The starting design is a 65-residue minibinder that lays two helices against a mostly helical surface of its target, a DUF423 domain-containing protein from Trypanosomatidae.

Target sequence: MVSIPLLYSGVLGFTGVVAGAVGSHALKAKTAEERNAFIIGSQYQLMHSIAALGAIGLSQAVRSWNPVAAKRLQIAASMFLLGTTLFSGTVYARVFGAPKSMGQLAPAGGYILMGGWACLIAAAVAL

Starting binder: GKLATKALTKFLRVVQKILDDVDDDDDDDPEKKEIAKAIVKAFAKIVGIQIVLLVNLVEDDDDDQ

This is the structural model for those sequences.
């Protein structure tokens, strides 16, 4: 069986490493501010793909004896994956010239990432 | 469910504004505009799937009441 959350966490981790390499070497035509934003986007992508992986793994480890904590960890992982897609995807898009109207999606992604961490805390309380 | 439809509708309104802004750009190269719109649509599809997956997890939690 293919685990969709685990698969996407892996895709985000892999492409986060690629984006970090691109940001280090390939953005010469961009301003220093744009290169820095791109690097931050790649770092957040890698960090939160790992957070999603951790939440998925811990959810599996506890689900047989603490289904409340396991569900909260599933929600945390989903929030990390969605929030990362919104935040880093928007950061990359804006660096390559996406319209200003897209800019509101980065703060929305950031709030969803924070919600993921809040769900992780709630899962810890349920343990 | 109802919550997933609501969240998706709000997101798609933002996507439509972004697409309109691509069309309103003073770029006179229609091929660049079409490529940009295709990228926005692909991004929106990925985000939309993730929104539905998250909301379904939350709604399933409510069923435990």
């Amino acid at each position: 069986m293919v685990s969709i959350p685990l698969l996407y966490s892996g895709v985000l981790g892999f492409t986060g490493v690629v984006a970090g390499a691109v940001g280090s070497h390939a953005l010469k035509a961009k301003t220093a501010e744009e290169r820095n934003a791109f690097i931050i986007g790649s770092q957040y992508q890698l960090m939160h793909s790992i957070a999603a992986l951790g939440a998925i793994g811990l959810s599996q480890a506890v689900r047989s004896w603490n289904p409340v904590a396991a569900k909260r960890l599933q929600i945390a992982a989903s929030m990390f994956l969605l929030g990362t897609t919104l935040f880093s995807g928007t950061v990359y898009a804006r660096v390559f010239g996406a319209p200003k109207s897209m800019g509101q999606l980065a703060p929305a992604g950031g709030y969803i990432l924070m919600g993921g961490w809040a769900c992780l805390i709630a899962a810890a309380v349920a343990l | 469910g109802k919550l997933a439809t609501k969240a998706l509708t709000k997101f798609l309104r933002v996507v439509q504004k972004i697409l309109d802004d691509v069309d309103d750009d003073d770029d006179d190269d229609p091929e660049k505009k079409e490529i940009a719109k295709a990228i926005v649509k692909a991004f929106a599809k990925i985000v939309g799937i993730q929104i539905v997956l998250l909301v379904n997890l939350v709604e399933d939690d409510d069923d435990d009441q």

On the binder's first helix, Val14, Ile18, Asp21 and Val22 cover the target from Pro99 to Leu105. On the second, Phe43 settles among the target's Thr85, Leu86, Gly89, Met102 and Leu105, while Val47, Gln50, Ile51, Leu54 and Leu57 follow a largely hydrophobic strip from target Leu86 to Gln74.

All structures and binding effects here are computed, not measured. Each mutant is built on and compared with the reference, the best design so far, which is initially the starting design.

I18M modifies the binder's first helix, and predicted affinity holds steady. Isoleucine lies against target Ser101 and Met102, whereas methionine reaches Met102 and Leu105. One hydrophobic side chain seems to stand in for the other, and the reference keeps Ile18.

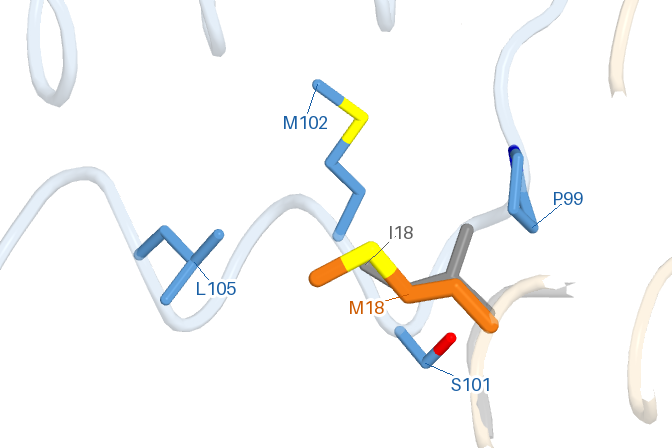
I18M beside target Pro99, Ser101, Met102 and Leu105, with the old side chain in gray, the new one in orange and target residues in blue. Throughout, dashed lines are the polar contacts of just the one model drawn; a bond that most other predictions lack is treated as absent in the text.

If we introduce V14W/I18F/F43T/L57S, we see far looser predicted binding. The mutant cannot be placed reliably on the target. Aromatic rings may crowd the surface around target Met102 and Leu105, while threonine and serine remove hydrophobic bulk from the second helix, but these effects cannot be separated.

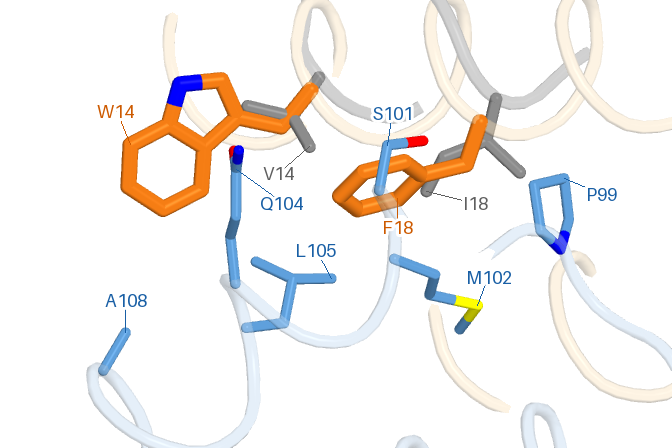
I18F and V14W near target Ser101, Met102, Gln104 and Leu105.

F43L/Q50R/L54G/L57G versus the reference gives a large predicted advantage to the reference. No trustworthy binding geometry emerges. The glycines delete side chains that met target Gln74, Ile75, Ser78 and Met79, arginine brings a charge to a position facing target Leu82, and the binder's Phe43 ring is gone. Any of these could hurt.

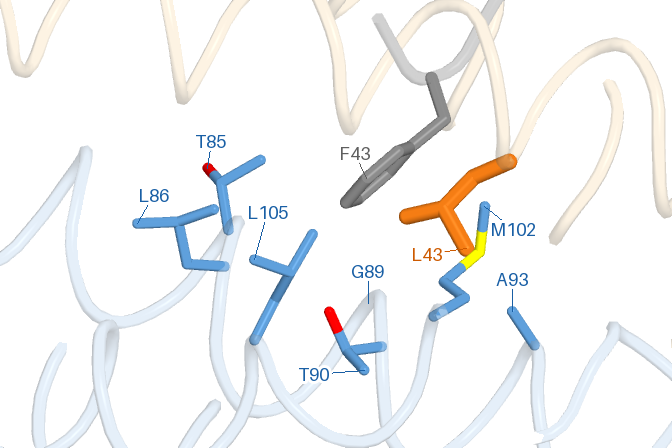
F43L among target Thr85, Leu86, Gly89, Met102 and Leu105.

Judged against the reference, L53D/L54M confers greatly diminished predicted binding. Met54 keeps leucine's contacts with target Ser78 and Met79 and adds Leu82. However, Asp53 loses a faint contact with target Ser78, and the binder's Gln50 leaves target Tyr8. Aspartate, charged and a poor helix former, is a plausible cause, though it is not tested alone.

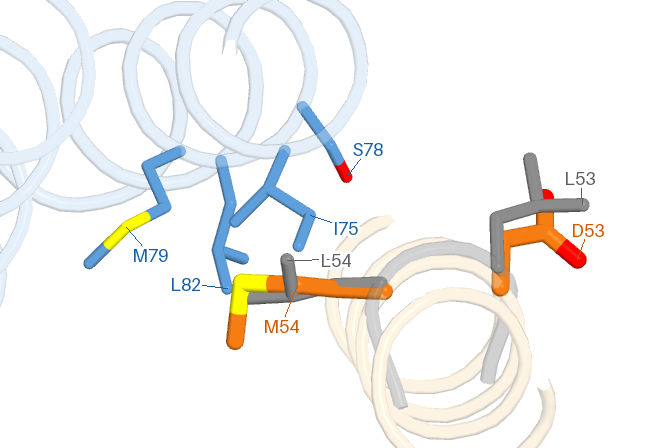
L54M and L53D beside target Ile75, Ser78, Met79 and Leu82.

The binder is modified through I35R/L53F/L57Q/V58L, and its predicted affinity rises. Arg35, at a previously unengaged position, brushes target Phe96. Phe53 rests against target Pro5, a good partner for an aromatic ring, and the longer Leu58 firms up a marginal contact with target Ile75. Gln57 trades leucine's packing for hydrogen bonds to target Ser78 and, through a backbone interaction, Lys71. The credit belongs to the set, and all four substitutions enter the reference.

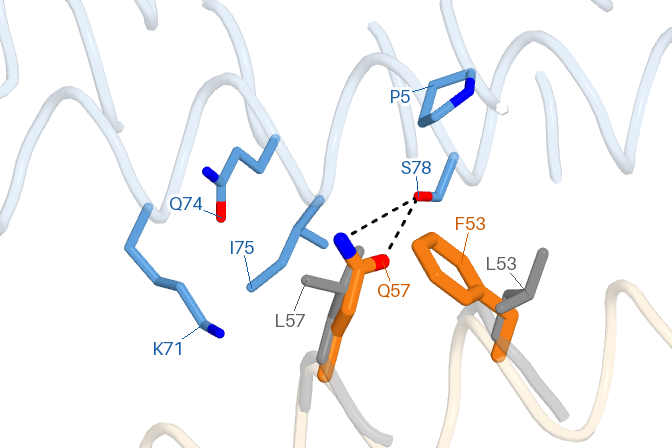
L57Q and L53F with target Pro5, Lys71, Gln74, Ile75 and Ser78.

Introduce I49P, and we see tighter predicted binding. Neither isoleucine nor proline engages the target here. Elsewhere on the binder, Arg35 gains a hydrogen bond to the backbone of target Phe96 and Ile39 meets target Gly97, while Gln57 loses its bond to target Lys71. Proline often bends helices, so it may be repositioning the second helix. Pro49 is carried forward.

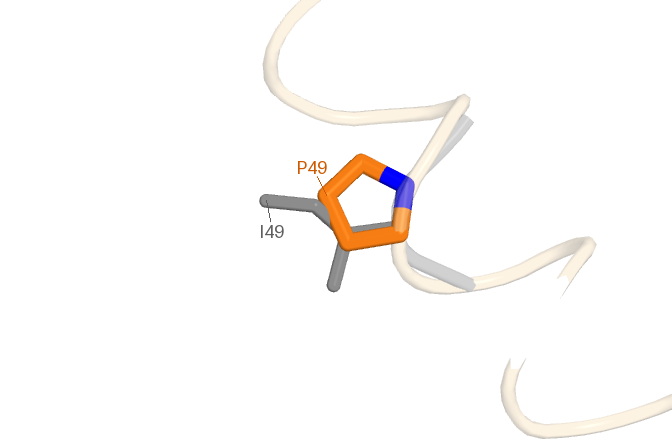
I49P, with no target residue close enough to draw.

I39N/L54V/D61L/Q65I versus the reference comes out heavily in the reference's favor for predicted binding. Asn39 gives up isoleucine's hold on target Ala93, Gly97 and Ala98, and the binder's Arg35 loses its hydrogen bond. Val54 adds target Ser78 and Leu82, Leu61 finds target Ile75, and position 65 stays unengaged. The losses around the target's loop may outweigh these gains.

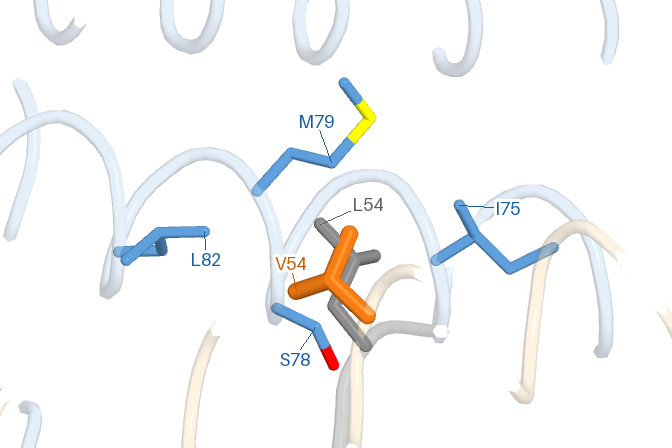
L54V beside target Ile75, Ser78, Met79 and Leu82.

Compared with the reference, D29S/D62A confers essentially no change in predicted binding. Both binder positions lie in loops, without lasting target contact before or after. Their negative charges appear dispensable, and the reference stays as it is.

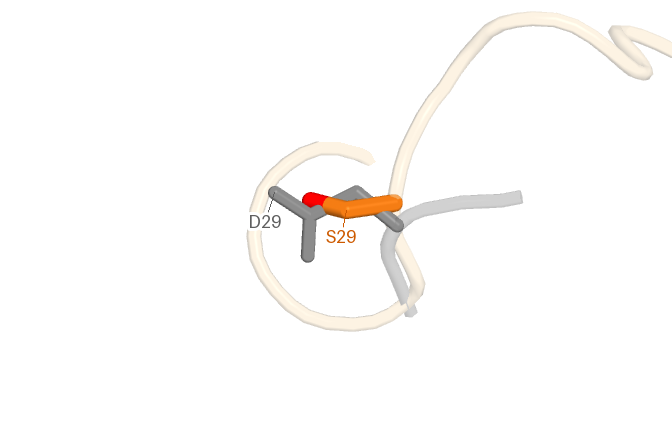
D29S, with no target residue near enough to show.

With the binder modified through V14T, computed affinity holds steady. In the current reference, Val14 only grazes target Gln104 and Leu105, and the similarly shaped threonine does the same. A hydroxyl seems acceptable at this edge, but it is not adopted.

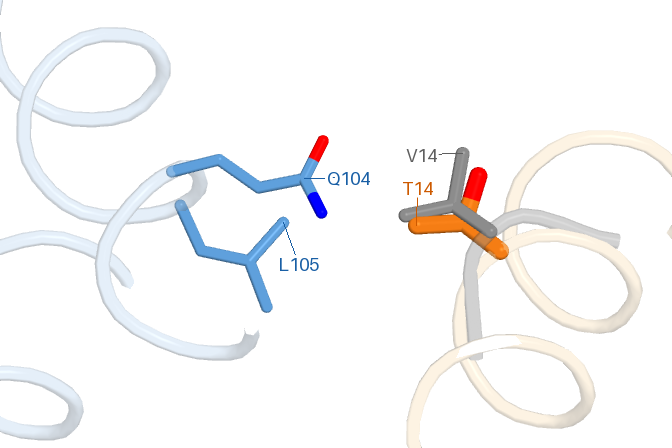
V14T next to target Gln104 and Leu105.

If we introduce D24N, we see steady predicted binding. Neither the acid nor its neutral amide holds onto the target from this first-helix position. The binder's Gln57 regains its backbone hydrogen bond with target Lys71 without evident benefit, and Asp24 stays.

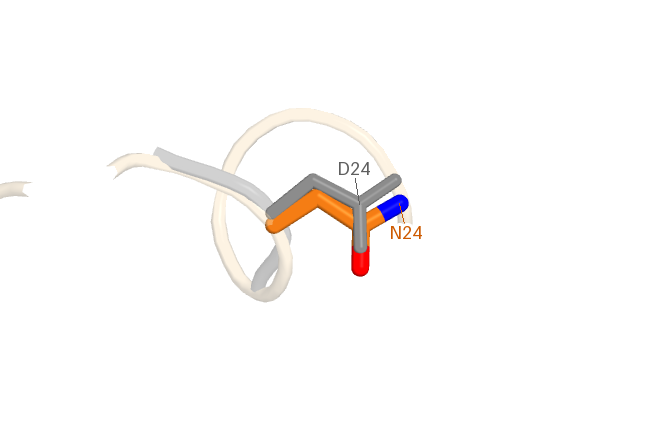
D24N, with no target residue within drawing range.

F43A versus the reference is a large predicted win for the reference. The phenyl ring spans target Leu86, Gly89, Met102 and Leu105, whereas alanine's methyl group scarcely reaches Met102. The binder also loses Arg35's hydrogen bond and Ile39's contacts with target Ala93 and Gly97. This lone substitution suggests that Phe43 is an anchor, filling the space over the target's glycine and steadying neighboring contacts.

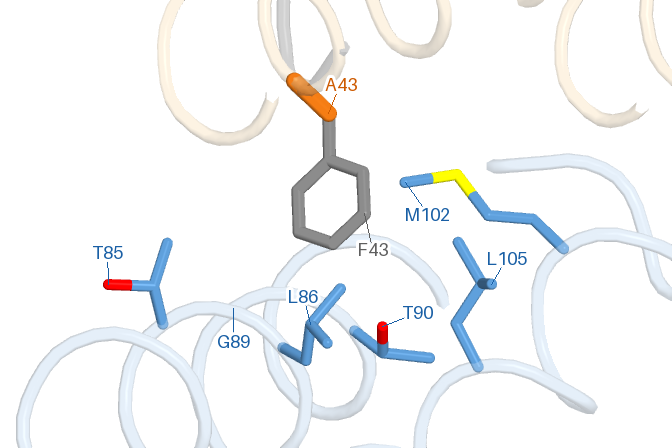
F43A among target Thr85, Leu86, Gly89, Met102 and Leu105.

Judged against the reference, R35T/V40I/F53L/Q57L confers diminished predicted binding. Thr35 drops the bond to target Phe96, Ile40 only skims the target Pro99 that valine rested on, and Leu53 leaves target Pro5. Leu57 lies against target Lys71, Gln74 and Ile75 but cannot make glutamine's hydrogen bond to Ser78. Its packing apparently fails to cover the combined losses.

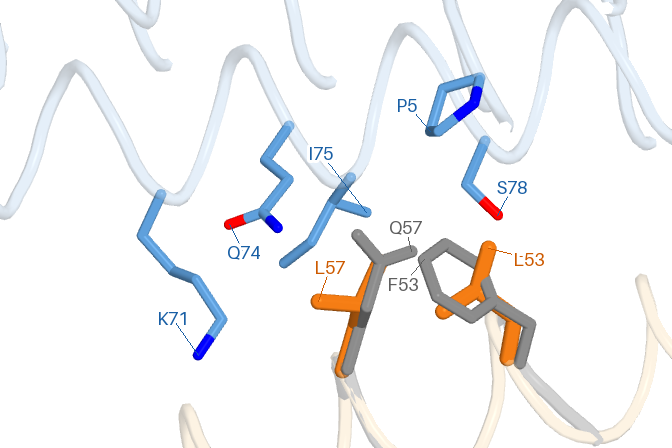
Q57L and F53L with target Pro5, Lys71, Gln74, Ile75 and Ser78.

The binder is altered through A36Y/Q57S, and its predicted affinity falls sharply. The short Ser57 loses the hydrogen bond to target Ser78. Tyr36 presses against target Gly97, which alanine only brushed, while the binder's Ile39 parts from Ala93 and Gly97 and its Val40 from Pro99. The bulky ring may be propping the helix away from the target's loop.

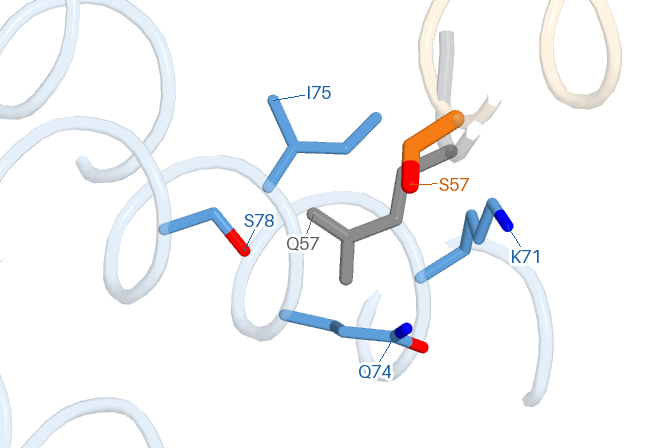
Q57S near target Lys71, Gln74, Ile75 and Ser78.

Introduce R35T/Q57N, and we see looser predicted binding. Asn57 preserves the hydrogen bond to target Ser78 and adds a backbone one with Lys71, but Thr35 no longer reaches target Phe96. Losing arginine's long hydrogen-bond donor is the likelier explanation, although neither substitution is tested alone.

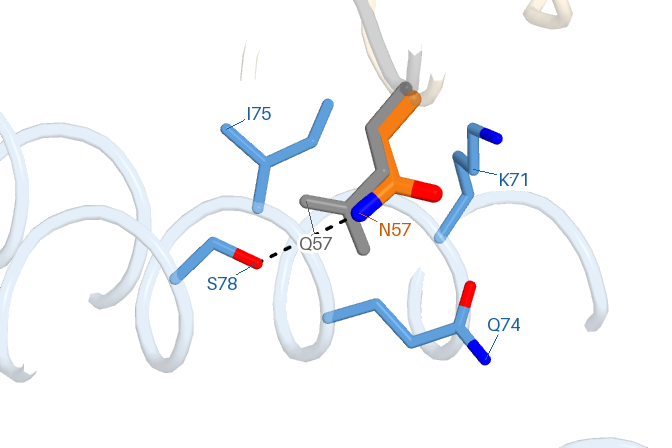
Q57N near target Lys71, Gln74, Ile75 and Ser78.

F43I/I51L/L54R/D60A versus the reference leaves the reference far ahead in predicted binding. The mutant's placement is uncertain, so only the old contacts offer clues. Isoleucine replaces the apparent anchor ring, Leu51 reshapes a side chain facing target Leu82, Arg54 puts a charge where leucine met target Met79, and Ala60 cannot keep aspartate's salt bridge to target Lys71.

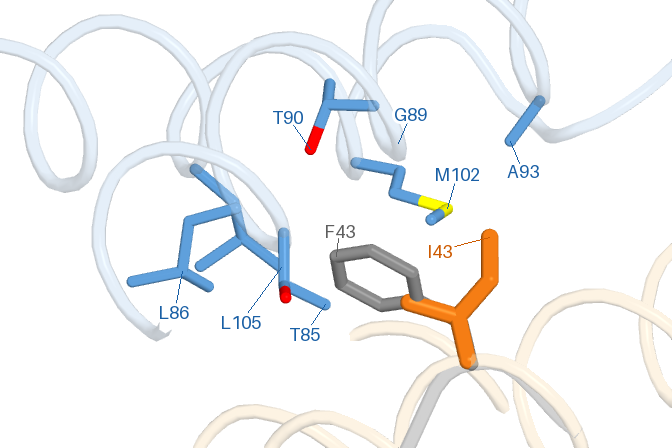
F43I, laid onto the earlier design's pose, among target Leu86, Gly89, Met102 and Leu105.

Set against the reference, I18M/D21Q/F43S/Q50L confers much weaker predicted binding, with no dependable model of the complex. I18M was neutral earlier, and Asp21 only grazes target Ser101, so suspicion falls on the other two. Ser43 removes the ring, and Leu50 cannot reproduce glutamine's hydrogen bonds to target Thr85 and the backbone of Leu82.

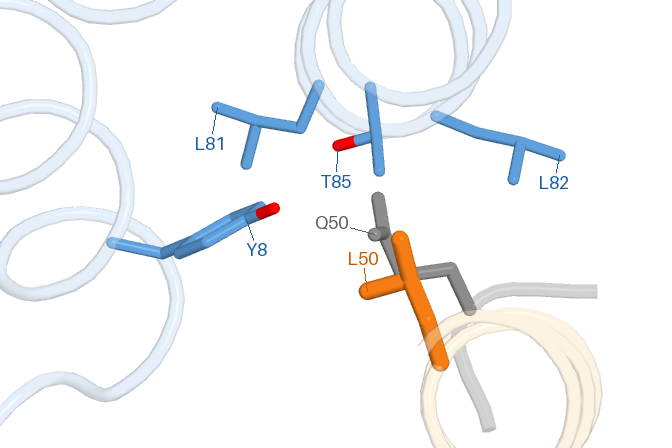
Q50L beside target Tyr8, Leu81, Leu82 and Thr85.

When the binder is modified through I18N, its predicted affinity falls steeply. Isoleucine sits against target Ser101 and Met102, while the asparagine mutant finds no convincing placement. Since methionine was tolerated in the starting design, this position seems to need hydrophobic character more than one exact shape.

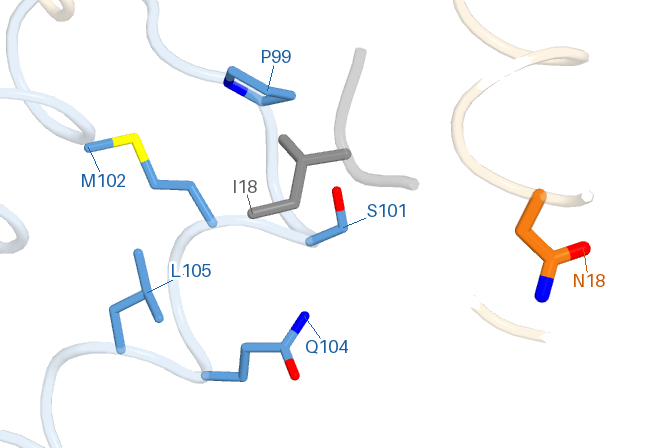
I18N, laid onto the earlier design's pose, near target Pro99, Ser101, Met102 and Leu105.

If we introduce D21L/I39Y, we see far looser predicted binding. How this mutant would sit is unresolved. Asp21 has only a marginal contact with target Ser101, but Ile39 fits against target Ala93, Gly97 and Ala98, where tyrosine may be too large. A contribution from Leu21 cannot be excluded.

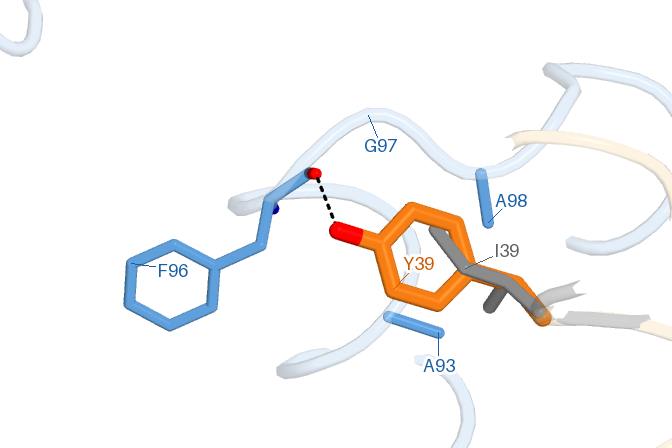
I39Y beside target Ala93, Phe96, Gly97 and Ala98.

K45P/V55G versus the reference gives the predicted advantage to the mutant. Neither position has lasting target contact before or after, yet the binder's Ile18 picks up target Pro99 and its Phe43 picks up Thr85. Proline and glycine usually destabilize helices, and here they might let the second helix adjust its fit, though the contacts do not fully explain the gain. Both are kept.

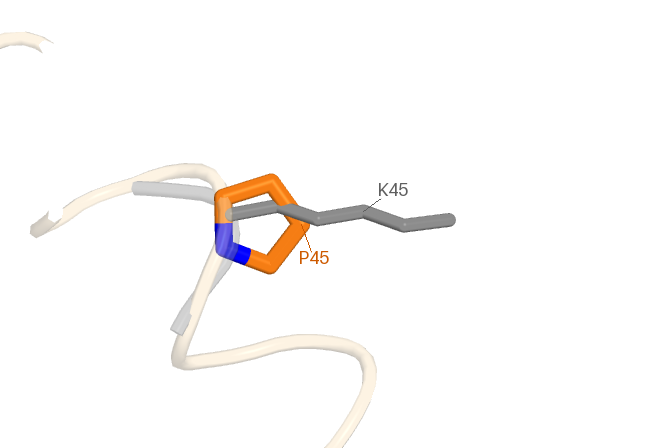
K45P, with no target residue close enough to appear.

That makes I35R/K45P/I49P/L53F/V55G/L57Q/V58L the best design overall, with a confidently modelled interface and far better predicted binding than the start.

Final binder: GKLATKALTKFLRVVQKILDDVDDDDDDDPEKKERAKAIVKAFAPIVGPQIVFLGNQLEDDDDDQ

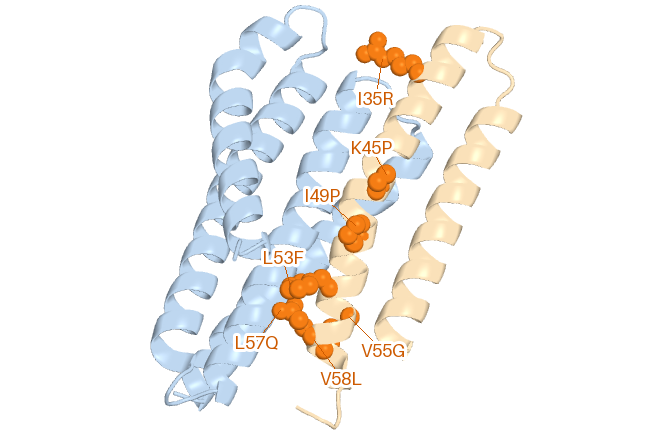
The whole final complex, with the target in pale blue, the binder in pale orange and side chains that differ from the start as orange spheres.

Against this target, the predictions favor a hydrophobic center: an aromatic ring at binder position 43, over target Gly89 and between Leu86, Met102 and Leu105, and a nonpolar side chain such as isoleucine or methionine at 18, beside target Met102. Single substitutions support both. The binder's Val47, Ile51, Leu54 and Leu58 continue the nonpolar strip along target Leu86, Leu82, Met79 and Ile75.

The other interface preferences rest on grouped substitutions and are less certain. At the target's loop, the predictions favor compact hydrophobic binder residues (Ala36, Ile39 and Val40), with Arg35 reaching the backbone of target Phe96. Farther along, they favor Gln50 bonding to target Thr85 and the Leu82 backbone, Phe53 against target Pro5, and an amide at 57 for target Ser78. Positions without target contact matter too, as Pro49 and the Pro45/Gly55 pair show, although their effect on a real helix is unknown.

The predictions argue most directly against shrinking Phe43 or making position 18 polar, and more tentatively against bulky rings at 36 or 39, a polar residue at 39, a short one at 35, and charges at 50, 53 or 54.